Minibinder edits against an Oceanospirillales putative thioesterase domain protein

The target was the Thioesterase putative domain-containing protein from Oceanospirillales.

Target sequence, possibly a single domain: MNHQQTAELFQGWLKDQIPLISHMGLGEPVYDGRSLVLTAALAPNVNDKGTGFGGSLATLATLCGWAIVTLYLREQGRDCDVMIRDSQLKYLAPVSDDFSAITVLPEQAELDSFMSYMETKGRGRLHLKVEIRQGDTLAMTLDGAYVAVDRG

Starting binder sequence: MIFKSIEDLYRYGGFESAEEFLAAAGRADGVTPEQIEELLANAGDPEVQAALREILEDAMDARFIENWRRNR

Predicted starting complex, target first:
Amino acid sequence: MNHQQTAELFQGWLKDQIPLISHMGLGEPVYDGRSLVLTAALAPNVNDKGTGFGGSLATLATLCGWAIVTLYLREQGRDCDVMIRDSQLKYLAPVSDDFSAITVLPEQAELDSFMSYMETKGRGRLHLKVEIRQGDTLAMTLDGAYVAVDRG
Amino acid sequence: MIFKSIEDLYRYGGFESAEEFLAAAGRADGVTPEQIEELLANAGDPEVQAALREILEDAMDARFIENWRRNR
């Protein structure tokens, strides 16, 4: 199964497992094994001003980082619990239309170190940067520490 | 176990210095994130500070996972 098929199945499963996500108007994910793009419709995520609700932007960004770590681990043959430990959000511009969360896995050296920790300690941590964008406009950044632990 | 000072930490572990203790970094038993932050506040050497920050991250992960497991 290729990366894109894996991401599509994962998003379908996720909607069944996390009820809030089914209300966010998610579009098709894009995943090539190194980067993940999640999209959301403006309408179900609109605030009282007609722009994107900051909480929805944060939710989609947090989900994107969570998802790429989970997808990476599943493609490495590991079924792990993945959780955000902490994050810093910076709101830079409003969104006024459908929006995307975009993230990229770290370089291979960092991934190898992460996998070594998973193998030896049963846990690991990745620092990810996630962007919320409307087209070419950067609306928000999330810097997050994502912790993974083996399901024992 | 909670240690009151850097001296107590390395003496408990059988080390003669904070640097020896740091070189054995990776053991988390008996060391809290707060104790590591105290070591950071007293460390002047940038390389020691960088190593302590990595140990702090690992200690924070361990506590986070333990709390999550205890409450699920």

All structures and binding effects described here were predicted by computation, and none was measured.

The first candidate made the edit Arg69→Gln in helix 4 of the starting binder, which served as the initial template, and engagement with the target was predicted to be preserved. Arg69 had only grazed target Val149 and Asp150, and the glutamine grazed Val149 alone. The arginine had formed no salt bridge with Asp150, which may explain why its charge was dispensable. The template stayed as it was.

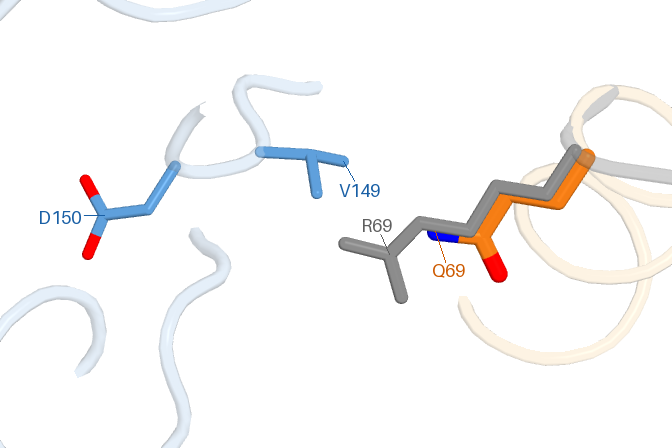
Arg69→Gln near target Val149 and Asp150, with the old side chain in gray, the new one in orange and target residues in blue. These views use one predicted model apiece and draw its polar contacts as dashes; the text goes by what most predictions agree on, which may be fewer bonds.

With Asp61→Gln in place in helix 4, the binder was expected to bind far worse than the template. Asp61 had formed salt bridges with target Arg85 and Arg125 and rested against the latter, whereas the glutamine variant could not be placed reliably on the target. A neutral amide can hydrogen bond to arginine but cannot balance its charge, so the lost carboxylate was a likely cause. Asp61 was retained.

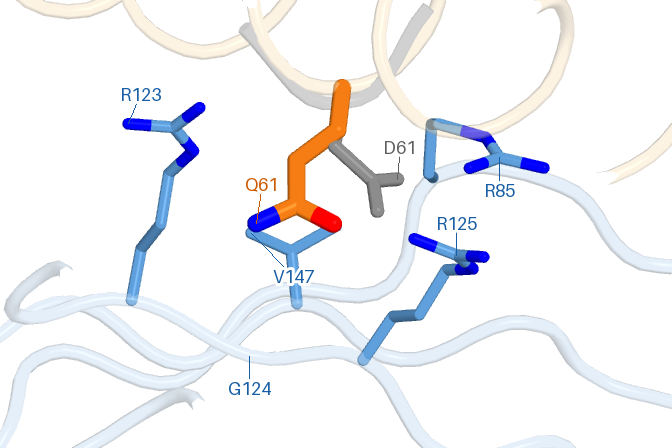
Asp61→Gln among target Arg85, Arg123, Gly124, Arg125 and Val147.

For Ala62→Val, also in helix 4, predicted affinity improved over the template. Both side chains made only glancing contact with target Arg123. Elsewhere, binder Glu57 gained a backbone hydrogen bond with target Arg85, while binder Asp58 lost its salt bridge to target Lys121. The bulkier valine may have adjusted how the helix sat, but the contacts did not clearly explain the gain. This candidate became the template.

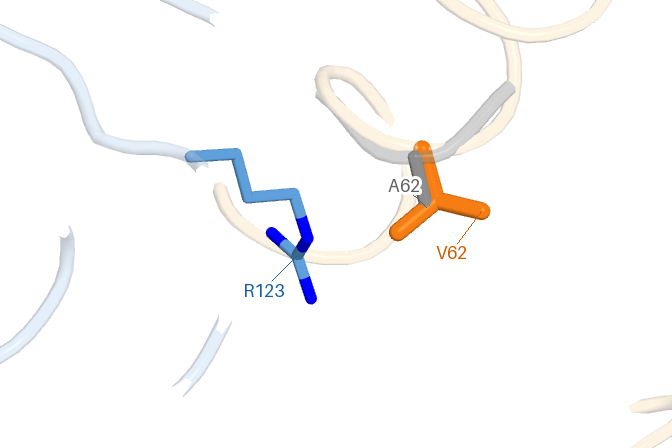
Ala62→Val beside target Arg123.

When the binder took on Asp61→Glu and Trp68→Ile together in helix 4, its modelled engagement was severely impaired, and no dependable bound arrangement emerged. In the template, Asp61 paired with target Arg85 and Arg125, and Trp68 lay against target Asp81 and Met83. Glutamate kept the charge but carried it one carbon farther out, while isoleucine offered much less surface than the indole ring. Either could have been responsible, and neither was kept.

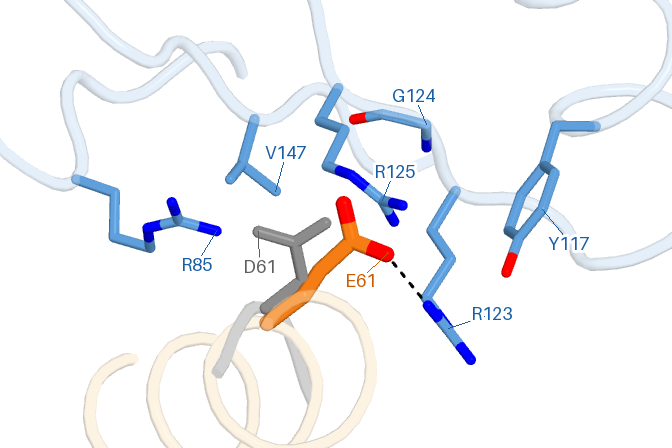
Asp61→Glu among target Arg85, Tyr117, Arg123, Gly124, Arg125 and Val147.

Carrying Asp61→Phe, the binder was predicted to bind far worse than the template. The salt bridges to target Arg85 and Arg125 were no longer possible, and the complex could not be modelled with confidence. Aromatic rings can stack on arginine, but a large neutral ring apparently could not replace a compact acid here. The edit was dropped.

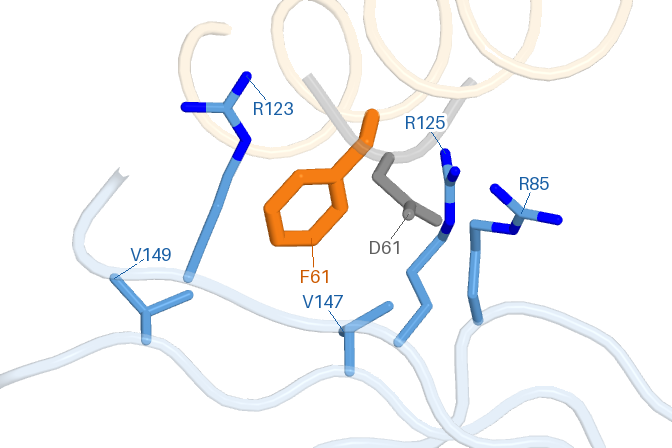
Asp61→Phe among target Arg85, Arg123, Arg125, Val147 and Val149.

The computed affinity for Glu57→Phe, one helical turn away, was an improvement over the template. Glu57's salt bridges to target Arg85 and Arg125 disappeared, but Phe57 still lay against Arg125 and had backbone hydrogen bonds with both arginines. Binder Ala28 also gained a backbone hydrogen bond with target Arg123, and binder Asp29 gained salt bridges to target Lys121 and Arg123. This second patch of contact may have outweighed the lost charge pairs. The candidate became the template, now carrying Phe57 and Val62.

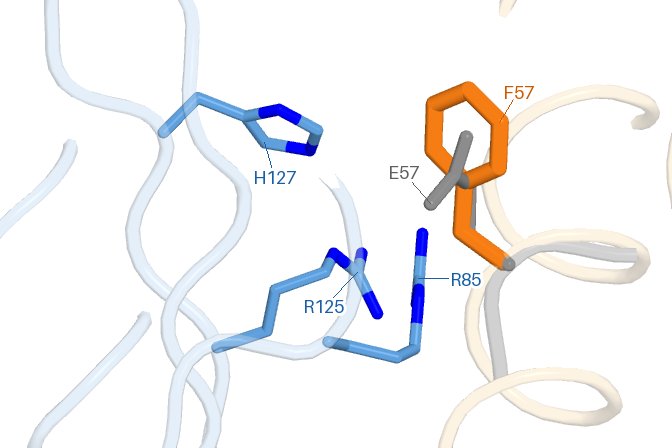
Glu57→Phe beside target Arg85, Arg125 and His127.

Once Asp58→Lys and Phe64→Glu were introduced into helix 4, engagement was predicted to be greatly impaired, with no trustworthy placement on the target. Asp58 had hydrogen bonded to target Tyr117 and paired with target Arg123 and Arg125, while Phe64 had covered target Met83, Arg85 and Val147. A positive charge facing arginines and an acid on a largely nonpolar patch were both plausible liabilities, but their effects could not be separated. The template was unchanged.

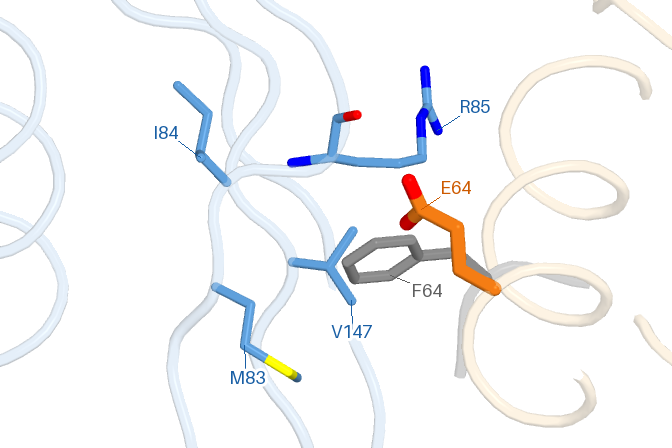
Phe64→Glu, with the variant laid onto the earlier design's pose, near target Met83, Ile84, Arg85 and Val147.

With Asp29→Leu in the loop after helix 2, the binder was expected to bind about as well as the template. Salt bridges to target Lys121 and Arg123 gave way to faint contact with target Tyr117 and Lys121. Those bridges therefore seemed to add little net benefit, as often happens when water competes for charged groups. The edit was not carried forward.

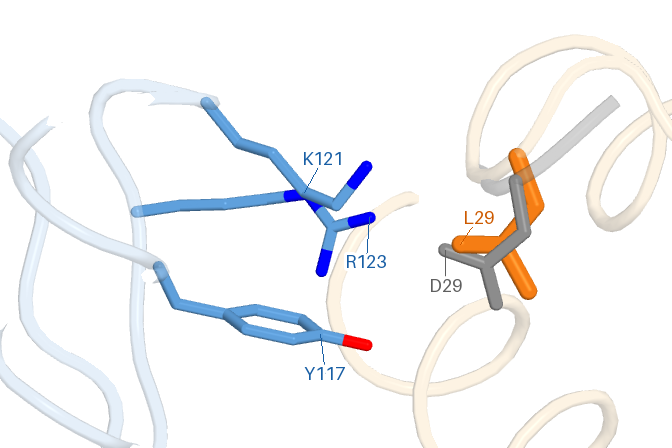
Asp29→Leu near target Tyr117, Lys121 and Arg123.

For the helix 4 pair Met60→Asn and Asp61→Glu, predicted affinity declined steeply from the template, and the binding geometry was left uncertain. Met60 had leaned on target Arg85, a contact that the shorter, polar asparagine might not sustain. Asp61 had bridged target Arg85 and Arg125. Both candidates containing Glu61 fared badly, hinting that length mattered as well as charge, but that edit was never tried alone. The pair was discarded.

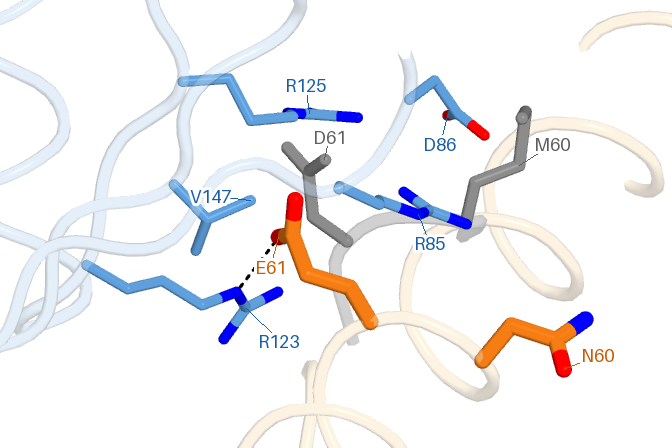
Met60→Asn and Asp61→Glu among target Arg85, Asp86, Arg123, Arg125 and Val147.

When the binder took on Gly26→Gln in helix 2, its computed engagement was sharply impaired. Gly26 had made no steady contact with the target, and the glutamine only brushed target Lys121 and Arg123. Nearby, however, binder Ala28 lost its backbone hydrogen bond and binder Asp29 lost both salt bridges. Glycine permits tight packing and unusual backbone angles, so it may have helped present this segment to the target. Gly26 stayed.

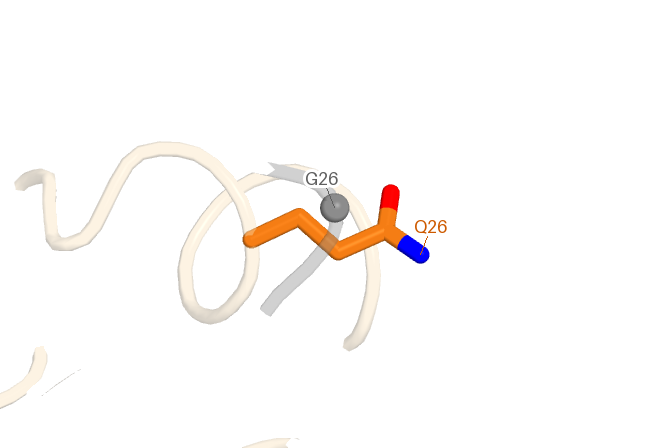
Gly26→Gln, with the old binder laid onto the new pose and no target residue close enough to be drawn.

With Phe64→Gln in place, the binder was predicted to bind worse than the template. The glutamine still lay against target Met83 and Arg85 and added a hydrogen bond to the backbone of target Ile84, but contact with target Val147 was gone. The new polar bond apparently did not repay the loss of a broad hydrophobic ring, and Phe64 was retained.

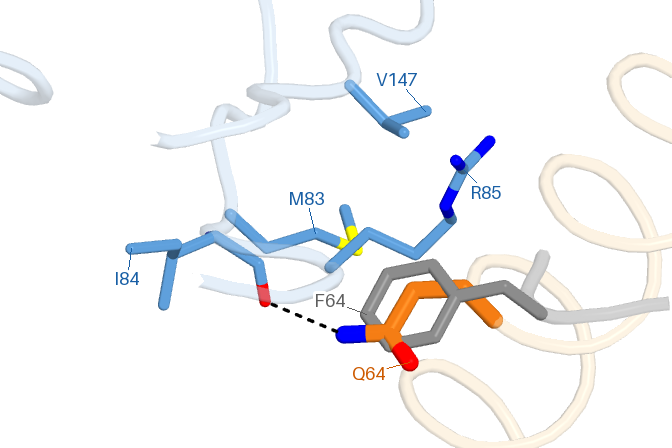
Phe64→Gln beside target Met83, Ile84, Arg85 and Val147.

Modelled affinity for Ala28→Asn, in helix 2, showed a decline from the template. Ala28's backbone hydrogen bond with target Arg123 was replaced by marginal contact with target Lys121 and Arg123. That arginine also lost its packing against binder Val62, although it gained a salt bridge to binder Asp61. The larger side chain may have disturbed the fit around Arg123. The edit was set aside.

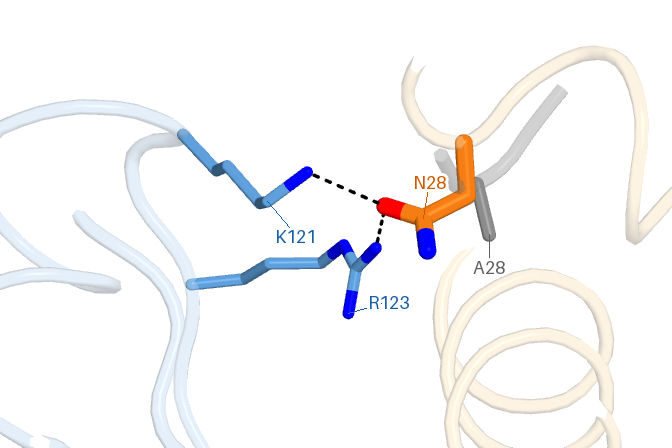
Ala28→Asn near target Lys121 and Arg123.

If the binder took on Arg69→Lys, its engagement was expected to be preserved. Lysine kept the positive charge and skimmed target Val149, losing arginine's slight contact with target Asp150. As with glutamine, the result suggested a position at the margin of the interface. The template kept Arg69.

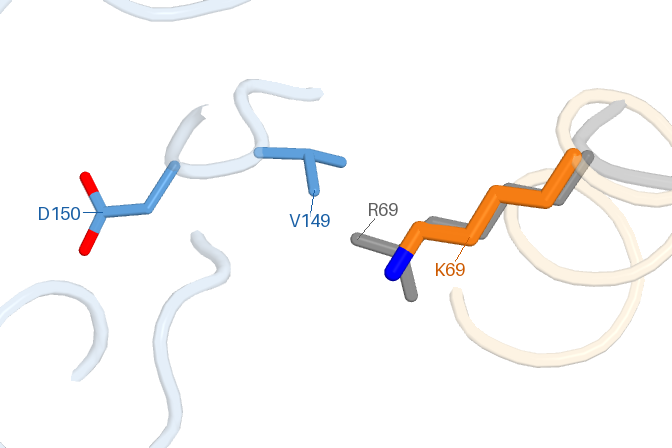
Arg69→Lys near target Val149 and Asp150.

With Asp29→Asn and the reversion Phe57→Glu both in place, the binder was predicted to bind better than the template. In the loop, salt bridges to target Lys121 and Arg123 were exchanged for hydrogen bonds to target Tyr117 and Lys121. Glu57 lacked Phe57's backbone hydrogen bonds, but restored salt bridges to target Arg85 and Arg125 and added a hydrogen bond to target His127. This candidate became the template. It differed from the earlier Ala62→Val template only by Asn29, which suggested that the amide helped alongside Glu57, although the reversion's own effect remained unresolved.

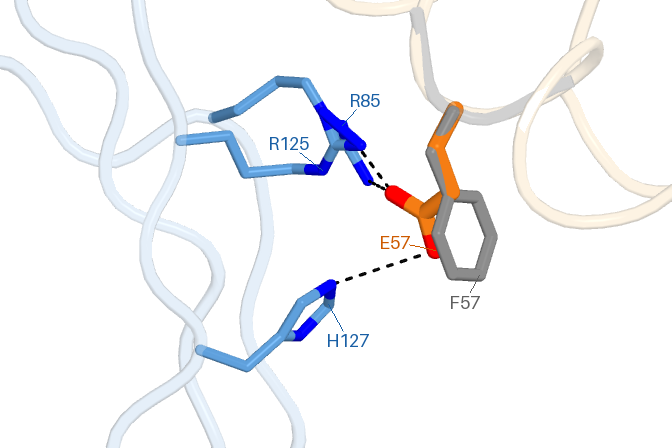
Phe57→Glu beside target Arg85, Arg125 and His127.

For Asp61→Gln, repeated on this template, computed affinity showed a large decline. Asp61 had by now formed salt bridges with target Arg85, Arg123 and Arg125. The glutamine hydrogen bonded to target Arg123 and the backbone of target Gly124, and sat against both of them and target Val147. Neutral hydrogen bonds seemed a poor substitute for a negative charge amid clustered arginines, and Asp61 remained.

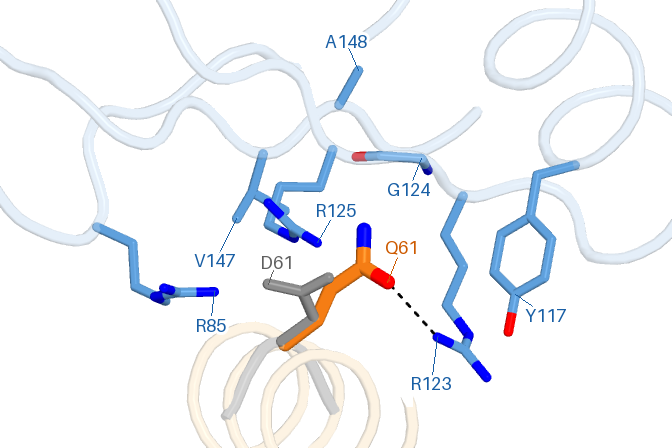
Asp61→Gln among target Arg85, Tyr117, Arg123, Gly124, Arg125, Val147 and Ala148.

After the edit Arg69→Met, modelled engagement was essentially preserved. Methionine kept the light touch on target Val149 but not the one on target Asp150. A hydrophobic side chain thus appeared to find no more purchase here than a polar or charged one, and the edit was not adopted.

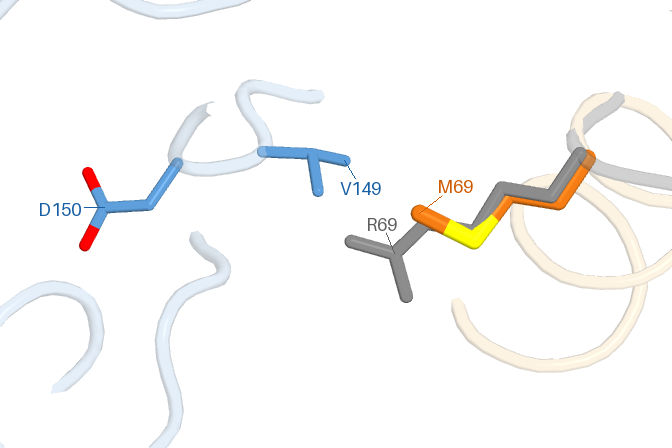
Arg69→Met near target Val149 and Asp150.

With Glu54→Leu in helix 4, the binder was expected to bind about the same as the template. Glu54's salt bridge to target Arg125 gave way to slight contact with target Tyr117 and Arg125, and binder Asp58 lost its bridge to target Arg123. The binder's remaining acids around these arginines may have made both losses tolerable. The template was left unchanged.

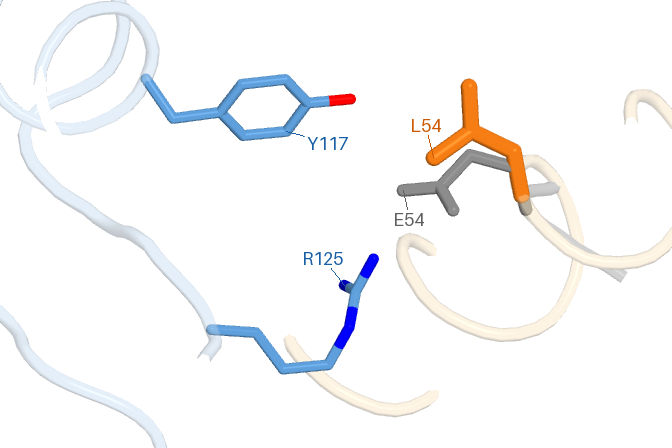
Glu54→Leu near target Tyr117 and Arg125.

The best design overall was the candidate made with Asp29→Asn and Phe57→Glu. Its net edits from the start were Asp29→Asn and Ala62→Val. It was predicted to bind far better than the starting binder, with a confidently modelled interface.

Final binder sequence: MIFKSIEDLYRYGGFESAEEFLAAAGRANGVTPEQIEELLANAGDPEVQAALREILEDAMDVRFIENWRRNR

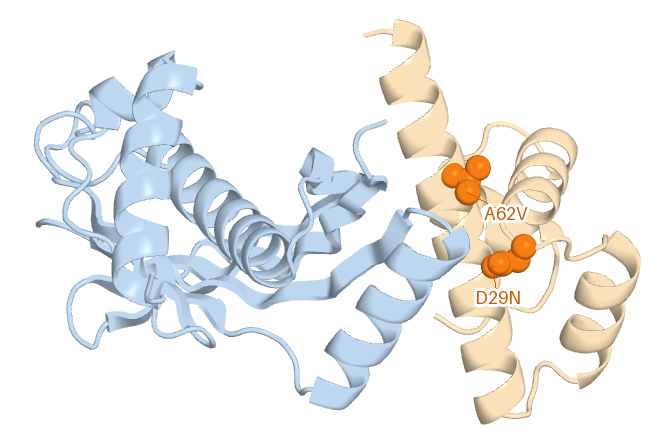
The whole final complex, with the target in pale blue, the binder in pale orange and the side chains that differ from the start as orange spheres.

Overall, the predictions favored an acidic face on binder helix 4 against target Arg85, Arg123 and Arg125. Aspartate at binder position 61 appeared central, accompanied by Asp58 and Glu57, although position 57 also accepted phenylalanine. Farther along the helix, they favored a hydrophobic ring at position 64 over target Met83 and Val147, and valine rather than alanine at position 62 beside target Arg123. Binder Met60, Ile65 and Trp68 supplied further packing, though none was edited alone.

Around helix 2 and its following loop, the predictions favored small residues at binder Gly26 and Ala28 and, alongside Glu57, an asparagine at position 29 reaching target Tyr117 and Lys121. Binder positions 54 and 69 tolerated the replacements tried. The edits to avoid, by these predictions, were removing the charge at 61, making 64 polar and enlarging 26 or 28. On the weaker evidence of paired edits, lengthening the acid at 61 and placing a positive charge at 58 were also disfavored.